# An antibody Fv against Glutaredoxin.1

The starting design is an antibody Fv modelled against Glutaredoxin.1 from Actinomycetota. All structures and binding effects here are computed, and none is measured in a laboratory.

Target: MVASEVVVYWRPGCPYCWRLRRALRQRRLPTREVNIWTDPDAAAVVRSIADGNETVPTVVVGDVAMVNPTPAQVIGAVRQQAPQLLAQVASTRWPWTFRGPKLRRR

Starting design: VH: QVQLVQSGAEVKKPGASVKVSCKASGYTFTNYAINWMRQAPGQGLEWMGWIDPKNGATTYADKFQGRVTFTLDTSISTAYMELSRLRSDDTAVYYCARIDLRLFLPALDKWGQGTLVTVSS VL: DVVMTQSPLSLPVTLGQPASISCRSSQSLLDSDGDSWLHWYLQKPGQSPQLLIYLVSFREWGVPDRFSGSGSGTDFTLKISRVEAEDVGVYYCMQSLHSPITFGQGTKLEIK

Backbone model:
Amino acid sequence: MVASEVVVYWRPGCPYCWRLRRALRQRRLPTREVNIWTDPDAAAVVRSIADGNETVPTVVVGDVAMVNPTPAQVIGAVRQQAPQLLAQVASTRWPWTFRGPKLRRR
Amino acid sequence: QVQLVQSGAEVKKPGASVKVSCKASGYTFTNYAINWMRQAPGQGLEWMGWIDPKNGATTYADKFQGRVTFTLDTSISTAYMELSRLRSDDTAVYYCARIDLRLFLPALDKWGQGTLVTVSS
Amino acid sequence: DVVMTQSPLSLPVTLGQPASISCRSSQSLLDSDGDSWLHWYLQKPGQSPQLLIYLVSFREWGVPDRFSGSGSGTDFTLKISRVEAEDVGVYYCMQSLHSPITFGQGTKLEIK
């Protein structure tokens, strides 16, 4: 299976959409963002995924469709469906990377 | 093909040291920390710590601090675990496994085949 | 250290029947984005562990859809809808949010 892109379906005024889109952009994950309010075919795609509802954000990568996913869930799907898209994604820090327990100070 | 291939089984006496190798292939070595786990016969899995291949930084589980050393040879994409002052209760299968430093997957997604270390008098 | 507690520790199952394994953590595994850093592994007889499910509910590549995971925070469940002979082995939950990384004790699944 080979996917070539991450499609993020969104609408204006959706706070979850803004948070997800911002988080994916900050990680430098390439996406195609589609406003379902200006694209009736896209709205139909979302309805086919969300049991007739236009629930957003909805993300599609290859065979995987996710309703209201977290950024980690999107990245996980990309890892499986379109791993080549991760080549440009910025590194992040693990929350606990310390040298031994005596160096663990917060 | 992502692979982690470990060195062969070892038999050691109490008080000795053992050094297990883990050769990585099929991926960008510097994107993943190499973790070490052990599993005593009939027992569960125990995390010993990890090493970051970009800078050699290590995190050791408290139980092993002072007895275990992780090192790397990045020129051959190989990680090493050395455990010193061996005791009979160090008899276990030792595993290496990778974890993505970029947090694309915060889980151990590929494991070596394991190395049995037997410590007996 | 975060203690991961599995139940049952031994799980005999009739071929083709469902199976369910519980995992409980002594601390919350929930991060600020709403993800729980709980993962499931299968160790088949004579093999190294293999990742089955990550972040509670996402199947790793090649894992059949009869495997599913659920839960949040401190209580998690792995389910197998129809047990096959190839599912025999020891199942471990694992958390990676807190240092040190810790595993459950294991659940041995056998065909009876």

Binder residues carry the label VH or VL, and unlabelled residues belong to the target. Numbering runs sequentially along each chain, with no antibody scheme.

The Fv sits across two patches. In a target loop, Trp94 and Trp96 nestle among VH Trp50, VH Ile99, VL Trp37 and CDR-L3. Along a target helix, CDR-L2 covers Ala72, Gln73 and Gly76, while VL Glu60 forms a salt bridge with Arg79. This design is the first baseline.

## The target helix and the tryptophan loop

Problem: Framework residue VL Trp61 only grazes Gln80. Is VL Trp61→Tyr a gain or a loss for binding?

Solution: A predicted gain, and it becomes the baseline. Tyrosine also just brushes Gln80, while VL Asp35 gains a hydrogen bond to Gln73. The local contacts do not explain the improvement.

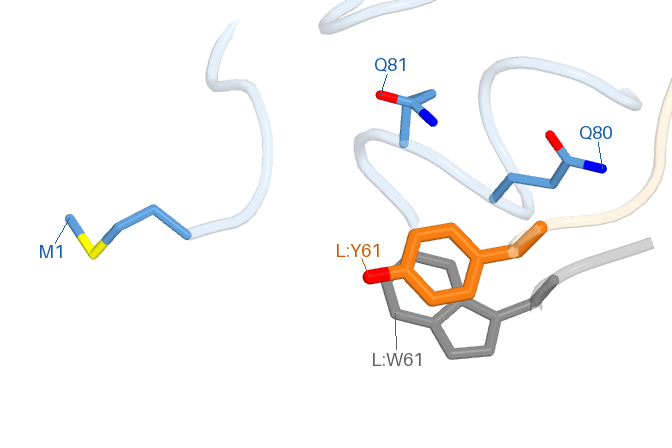
VL Trp61→Tyr near Gln80 and Gln81, with the old side chain gray, the new one orange and target residues blue. Throughout, dashed lines are the polar contacts of just the one model drawn; a bond that most other predictions lack is treated as absent in the text.

Problem: VH Leu103 in CDR-H3 lies against Thr92, Arg93 and Trp94, VL Tyr61 grazes Gln80, and VL Ser99 in CDR-L3 meets Trp96. What is the verdict on VH Leu103→Gly, VL Tyr61→Trp and VL Ser99→Ala together?

Solution: Unfavorable: predicted binding is far weaker, with no reliable placement on the target. Glycine may cost nonpolar contact and loosen the loop, but no single change can be blamed.

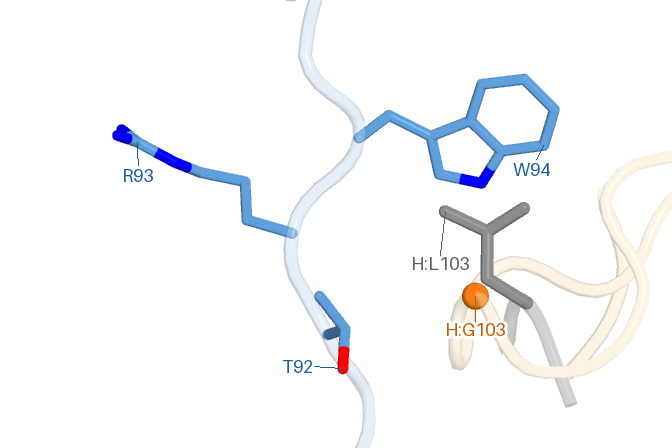
VH Leu103→Gly beside Thr92, Arg93 and Trp94.

Problem: VL Tyr54 in CDR-L2 rests on Gly76 and Gln80 and hydrogen-bonds to the Gly76 backbone. Would VL Tyr54→Leu be a gain or a loss?

Solution: A large predicted loss, leaving the complex uncertain. Glycine exposes a flat stretch of helix, which probably suits a ring better than branched leucine.

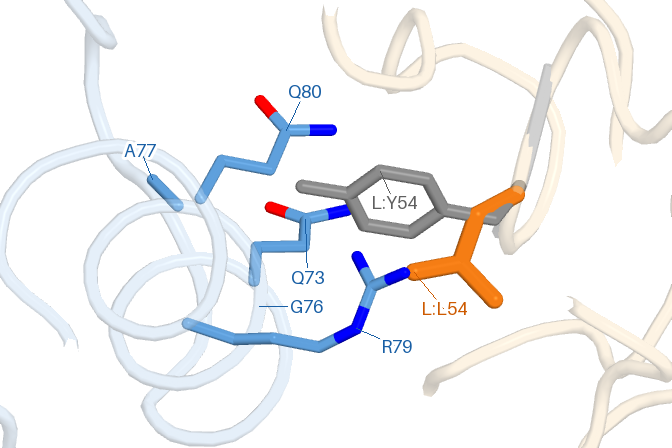
VL Tyr54→Leu, laid onto the earlier pose, near Gly76 and Gln80.

Problem: VH Trp50 in CDR-H2 contacts Trp94, Trp96 and Thr97. Does VH Trp50→Met improve binding?

Solution: No, it is predicted to bind far worse, and no dependable arrangement emerges. Flexible methionine probably cannot replace a broad ring spanning three residues.

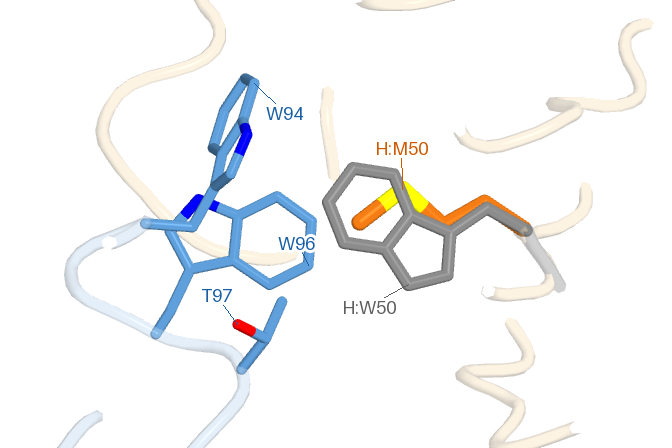
VH Trp50→Met, laid onto the earlier pose, beside Trp94, Trp96 and Thr97.

Problem: VL Tyr54 still touches Gly76 and Gln80 and bonds to the Gly76 backbone. Is VL Tyr54→Trp a gain or a loss?

Solution: A computed gain, carried into the baseline. Tryptophan lies on Gly76 and Ala77 without the hydrogen bond, suggesting that the aromatic face matters more than the hydroxyl.

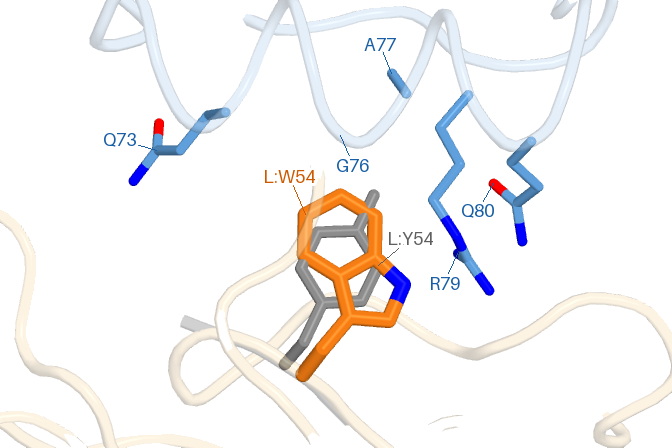
VL Tyr54→Trp beside Gly76, Ala77 and Gln80.

## CDR-H3 and its neighboring loops

Problem: VH Pro106 in CDR-H3 sits against Trp94. What is the verdict on VH Pro106→Ser?

Solution: Unfavorable: weaker predicted binding. Serine finds no lasting contact and the binder shifts. VH Arg102 reaches Leu86, but backbone hydrogen bonds to Trp94 and Thr92 disappear. In this baseline, proline may help hold the loop in register.

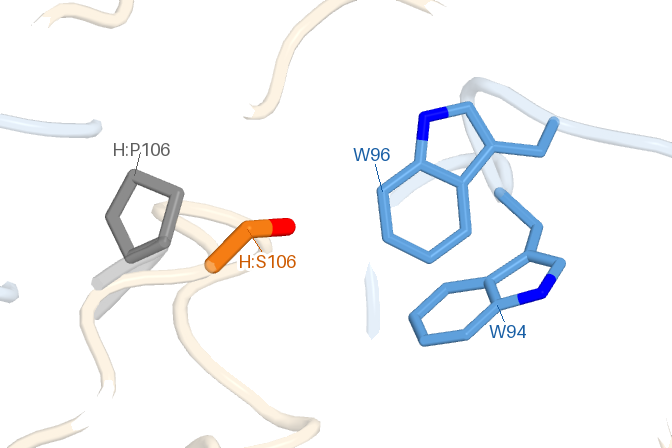
VH Pro106→Ser near Trp94 and Trp96.

Problem: VH Ile99 touches Trp94, and VH Phe104 sits among Ile75, Leu86 and Val89. VL Ser96 touches Trp94 and makes a backbone hydrogen bond to Trp96. Would combining VH Ile99→Leu, VH Phe104→Glu and VL Ser96→Leu be a gain or a loss?

Solution: A large predicted loss, with no trustworthy fit. Putting a charge in a nonpolar patch is a plausible cause, though the changes are not separated.

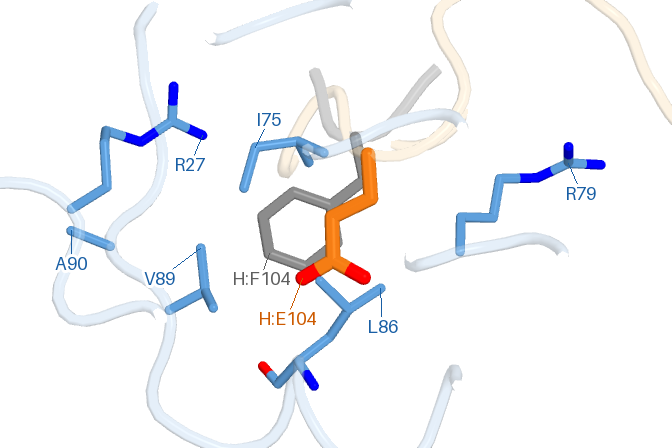
VH Phe104→Glu, laid onto the earlier pose, near Ile75, Leu86 and Val89.

Problem: VH Trp50 spans Trp94, Trp96 and Thr97. VL Asp35 in CDR-L1 hydrogen-bonds to Thr70 and Gln73, and framework VL Trp37 meets Trp94 and Pro95. Do VH Trp50→Met, VL Asp35→Gln and VL Trp37→Tyr improve binding?

Solution: No, predicted binding falls sharply and the binder's position is unresolved. The methionine is damaging alone, so this says little about the other two changes.

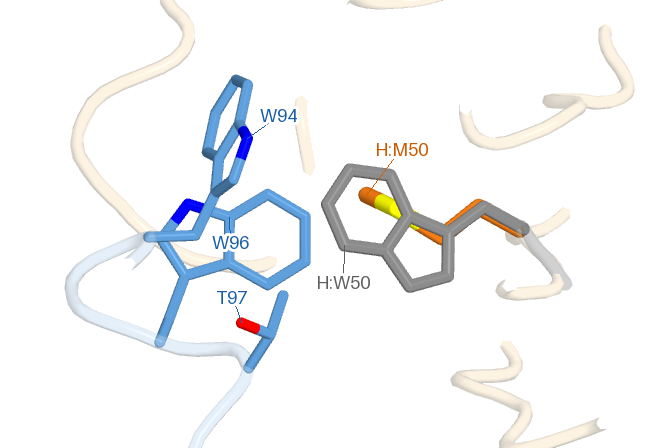
VH Trp50→Met in this variant, laid onto the earlier pose, with Trp94, Trp96 and Thr97.

Problem: VH Ala57 in CDR-H2 touches the target's Arg99. Is VH Ala57→Gly a gain or a loss?

Solution: A large computed loss. Glycine keeps no steady contact, VH Arg102 loses its backbone bond with Thr92, and VL Tyr61 leaves Gln80. One missing methyl hardly explains so much, and the effect may depend on the surrounding residues.

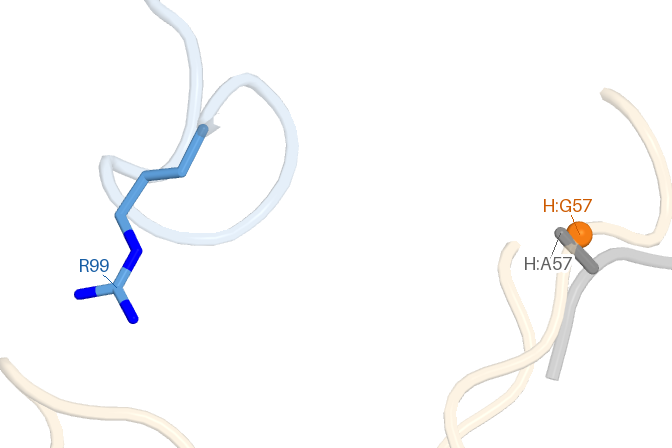
VH Ala57→Gly beside Arg99.

Problem: VL Ser99 rests against Trp96. What is the verdict on VL Ser99→Pro?

Solution: Unfavorable: much weaker predicted binding, with no convincing pose. Proline restricts the backbone and removes its amide hydrogen, which may distort CDR-L3.

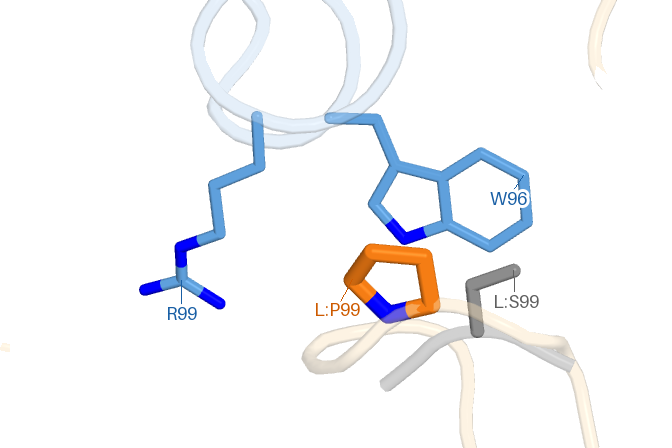
VL Ser99→Pro near Trp96 and Arg99.

Problem: VH Leu105 in CDR-H3 lies along Arg79. Would VH Leu105→Asp be a gain or a loss?

Solution: A large predicted loss, and the binder cannot be placed reliably. Arg79 already pairs with VL Glu60, so this position probably serves as nonpolar cover for the arginine's long side chain.

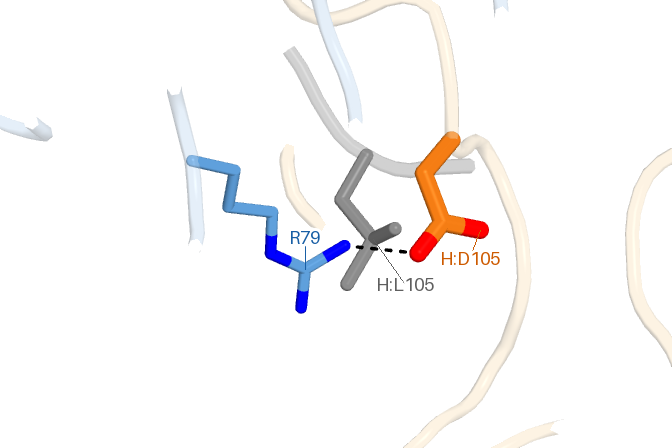
VH Leu105→Asp beside Arg79.

## The rim and center of the interface

Problem: VH Ala57 touches Arg99, VH Pro106 touches Trp94, and VL Phe58 in CDR-L2 covers Met66 and Gln73. Do VH Ala57→Gly, VH Pro106→Ser and VL Phe58→Pro together improve binding?

Solution: Yes, predicted binding rises, and all three enter the baseline. The binder shifts, putting VL Pro58 on Ala72 and VH Ser106 on Trp94, while VH Gly57 has no steady partner. VL Asp33 gains contact with Ala23 and a salt bridge to Arg27, and VL Asp35 reaches Pro71, although CDR-H3 loses backbone bonds to Trp94 and Thr92. Both VH changes hurt individually, so the new seating may be what accommodates them. The proline is never tested alone.

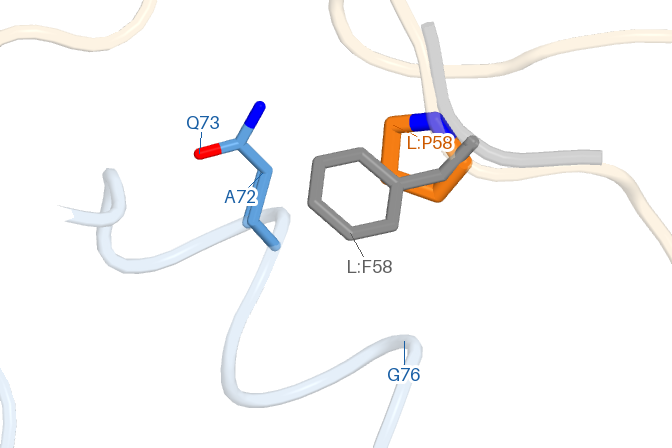
VL Phe58→Pro near Ala72, Gln73 and Gly76, with the old binder laid onto the new pose.

Problem: In CDR-H3, VH Leu101 grazes Phe98, VH Arg102 makes backbone hydrogen bonds with Ser91, and VH Ser106 touches Trp94. Are VH Leu101→Phe, VH Arg102→Gly and VH Ser106→Phe a gain or a loss?

Solution: Neither; the prediction is a wash, and the baseline stays. In a shifted pose, VH Phe101 reaches Trp94 and Trp96, VH Gly102 skims Val89 and Ala90, and VH Phe106 has no stable contact. VL Asp33 gains a salt bridge to Arg22, but VH Trp50 and VH Ile99 leave Trp94. Gains and losses appear to cancel.

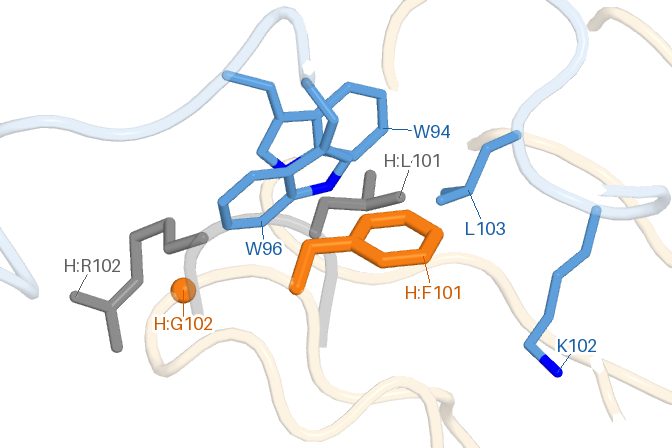
VH Leu101→Phe and VH Arg102→Gly near Trp94 and Trp96, with the old binder laid onto the new pose.

Problem: VH Ile99 meets Trp94 and VL Ser99 meets Trp96. VL Asp35 lies against Pro71 and Ala72, hydrogen-bonding to Thr70 and the Ala72 backbone. What is the verdict on VH Ile99→Arg, VL Asp35→Leu and VL Ser99→Met?

Solution: Unfavorable: far weaker computed binding, without a settled complex. Leucine cannot make aspartate's side-chain hydrogen bonds, and the two longer residues may crowd the tryptophans. Any of them could contribute.

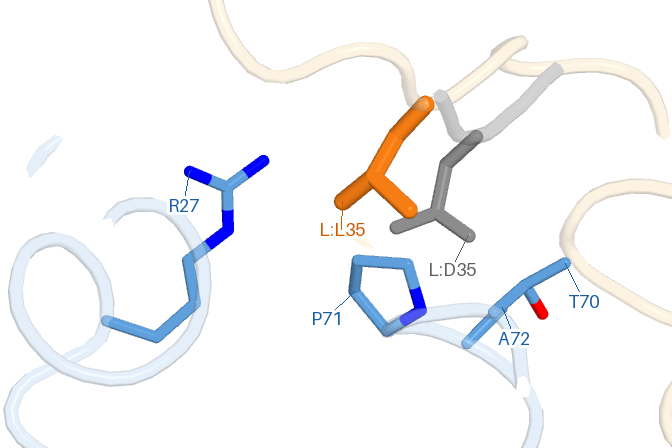
VL Asp35→Leu near Thr70, Pro71 and Ala72.

Problem: VH Asp52 in CDR-H2 has no consistent target contact. Would VH Asp52→Asn be a gain or a loss?

Solution: Neither one, by prediction, so it is not kept. Asparagine also stays clear of the target, and the charge here seems to matter little.

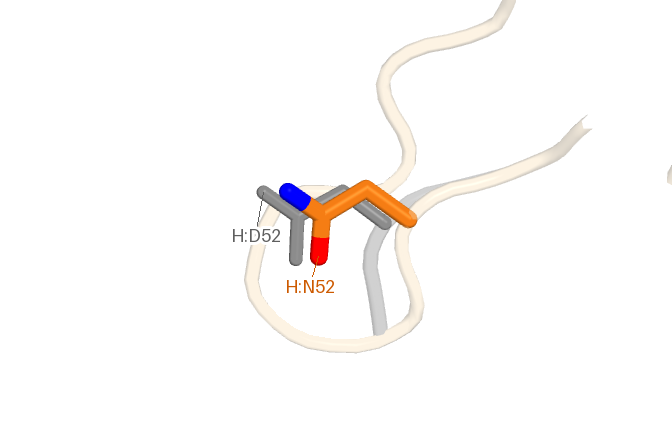
VH Asp52→Asn, with no target residue close enough to draw.

Problem: VH Leu103 brushes Ser91, framework VL Glu60 pairs with Arg79, and VL Ser96 grazes Trp94 and Trp96. Do VH Leu103→Trp, VL Glu60→Tyr and VL Ser96→Ile improve binding?

Solution: No, modelled binding is far worse. The new residues touch Trp94, Gln80 and Trp96 respectively, but the binder shifts and CDR-L1 loses contacts. Arg79 also loses its salt bridge and lies near positively charged VH Arg98. These costs may outweigh the added packing.

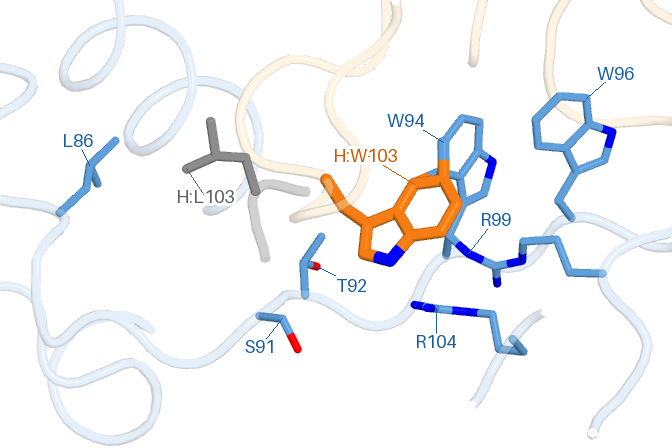
VH Leu103→Trp near Ser91, Thr92 and Trp94.

Problem: VL Trp54 now covers Ala72, Ile75, Gly76 and Arg79. Is VL Trp54→Gln a gain or a loss?

Solution: A predicted loss. Glutamine scarcely reaches Arg79, and VL Asp35 leaves Pro71, though VH Leu105 picks up Ile75. The helix again appears to prefer a broad ring.

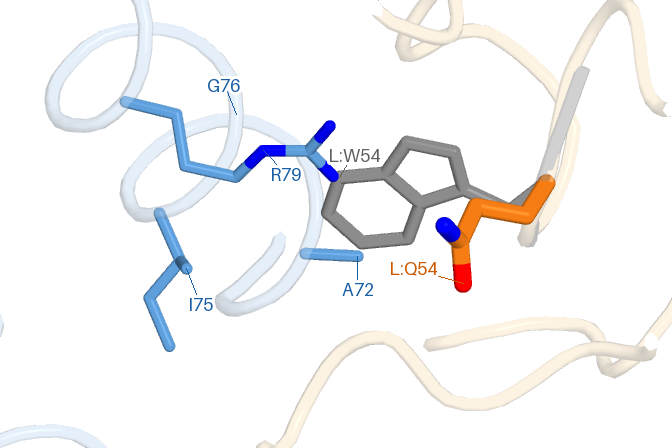
VL Trp54→Gln beside Ala72, Ile75, Gly76 and Arg79.

## The whole interface

The best design combines VH Ala57→Gly, VH Pro106→Ser, VL Tyr54→Trp, VL Phe58→Pro and VL Trp61→Tyr. It is predicted to bind far better than the start, with a confidently modelled interface.

Final design: VH: QVQLVQSGAEVKKPGASVKVSCKASGYTFTNYAINWMRQAPGQGLEWMGWIDPKNGGTTYADKFQGRVTFTLDTSISTAYMELSRLRSDDTAVYYCARIDLRLFLSALDKWGQGTLVTVSS VL: DVVMTQSPLSLPVTLGQPASISCRSSQSLLDSDGDSWLHWYLQKPGQSPQLLIWLVSPREYGVPDRFSGSGSGTDFTLKISRVEAEDVGVYYCMQSLHSPITFGQGTKLEIK

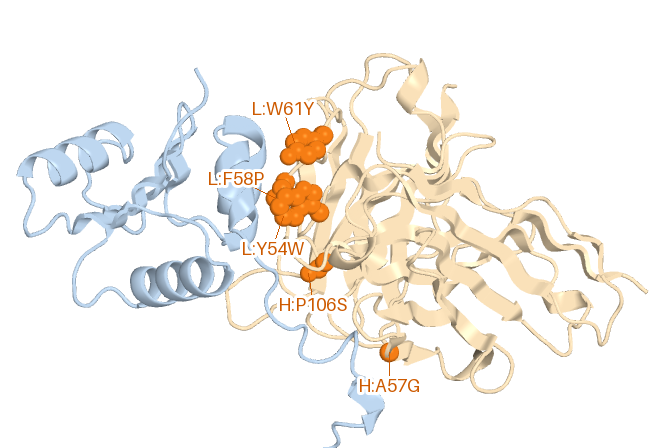
The final complex, with the target pale blue, the binder pale orange and side chains that differ from the start as orange spheres.

Along the target helix, the predictions favor an aromatic ring over Gly76, with VL Trp54 the best of those tried. Arg79 is served by nonpolar VH Leu105, acidic VL Glu60 and a hydrogen bond from VL Tyr61. Nearby, short acidic side chains fit: VL Asp33 pairs with Arg27, and VL Asp35 bonds to Thr70 and the Ala72 backbone.

At the target loop, they favor aromatic and nonpolar cover for Trp94 from VH Trp50, VH Ile99 and VL Trp37, with VL Ser99 and VL Ile101 against Trp96.

They disfavor giving up the rings of VH Trp50 or VL Trp54, replacing VH Leu105 with an acid, and putting proline in place of VL Ser99. VH Gly57 and VH Ser106 are unfavorable singly and are supported only in combination with each other and VL Pro58.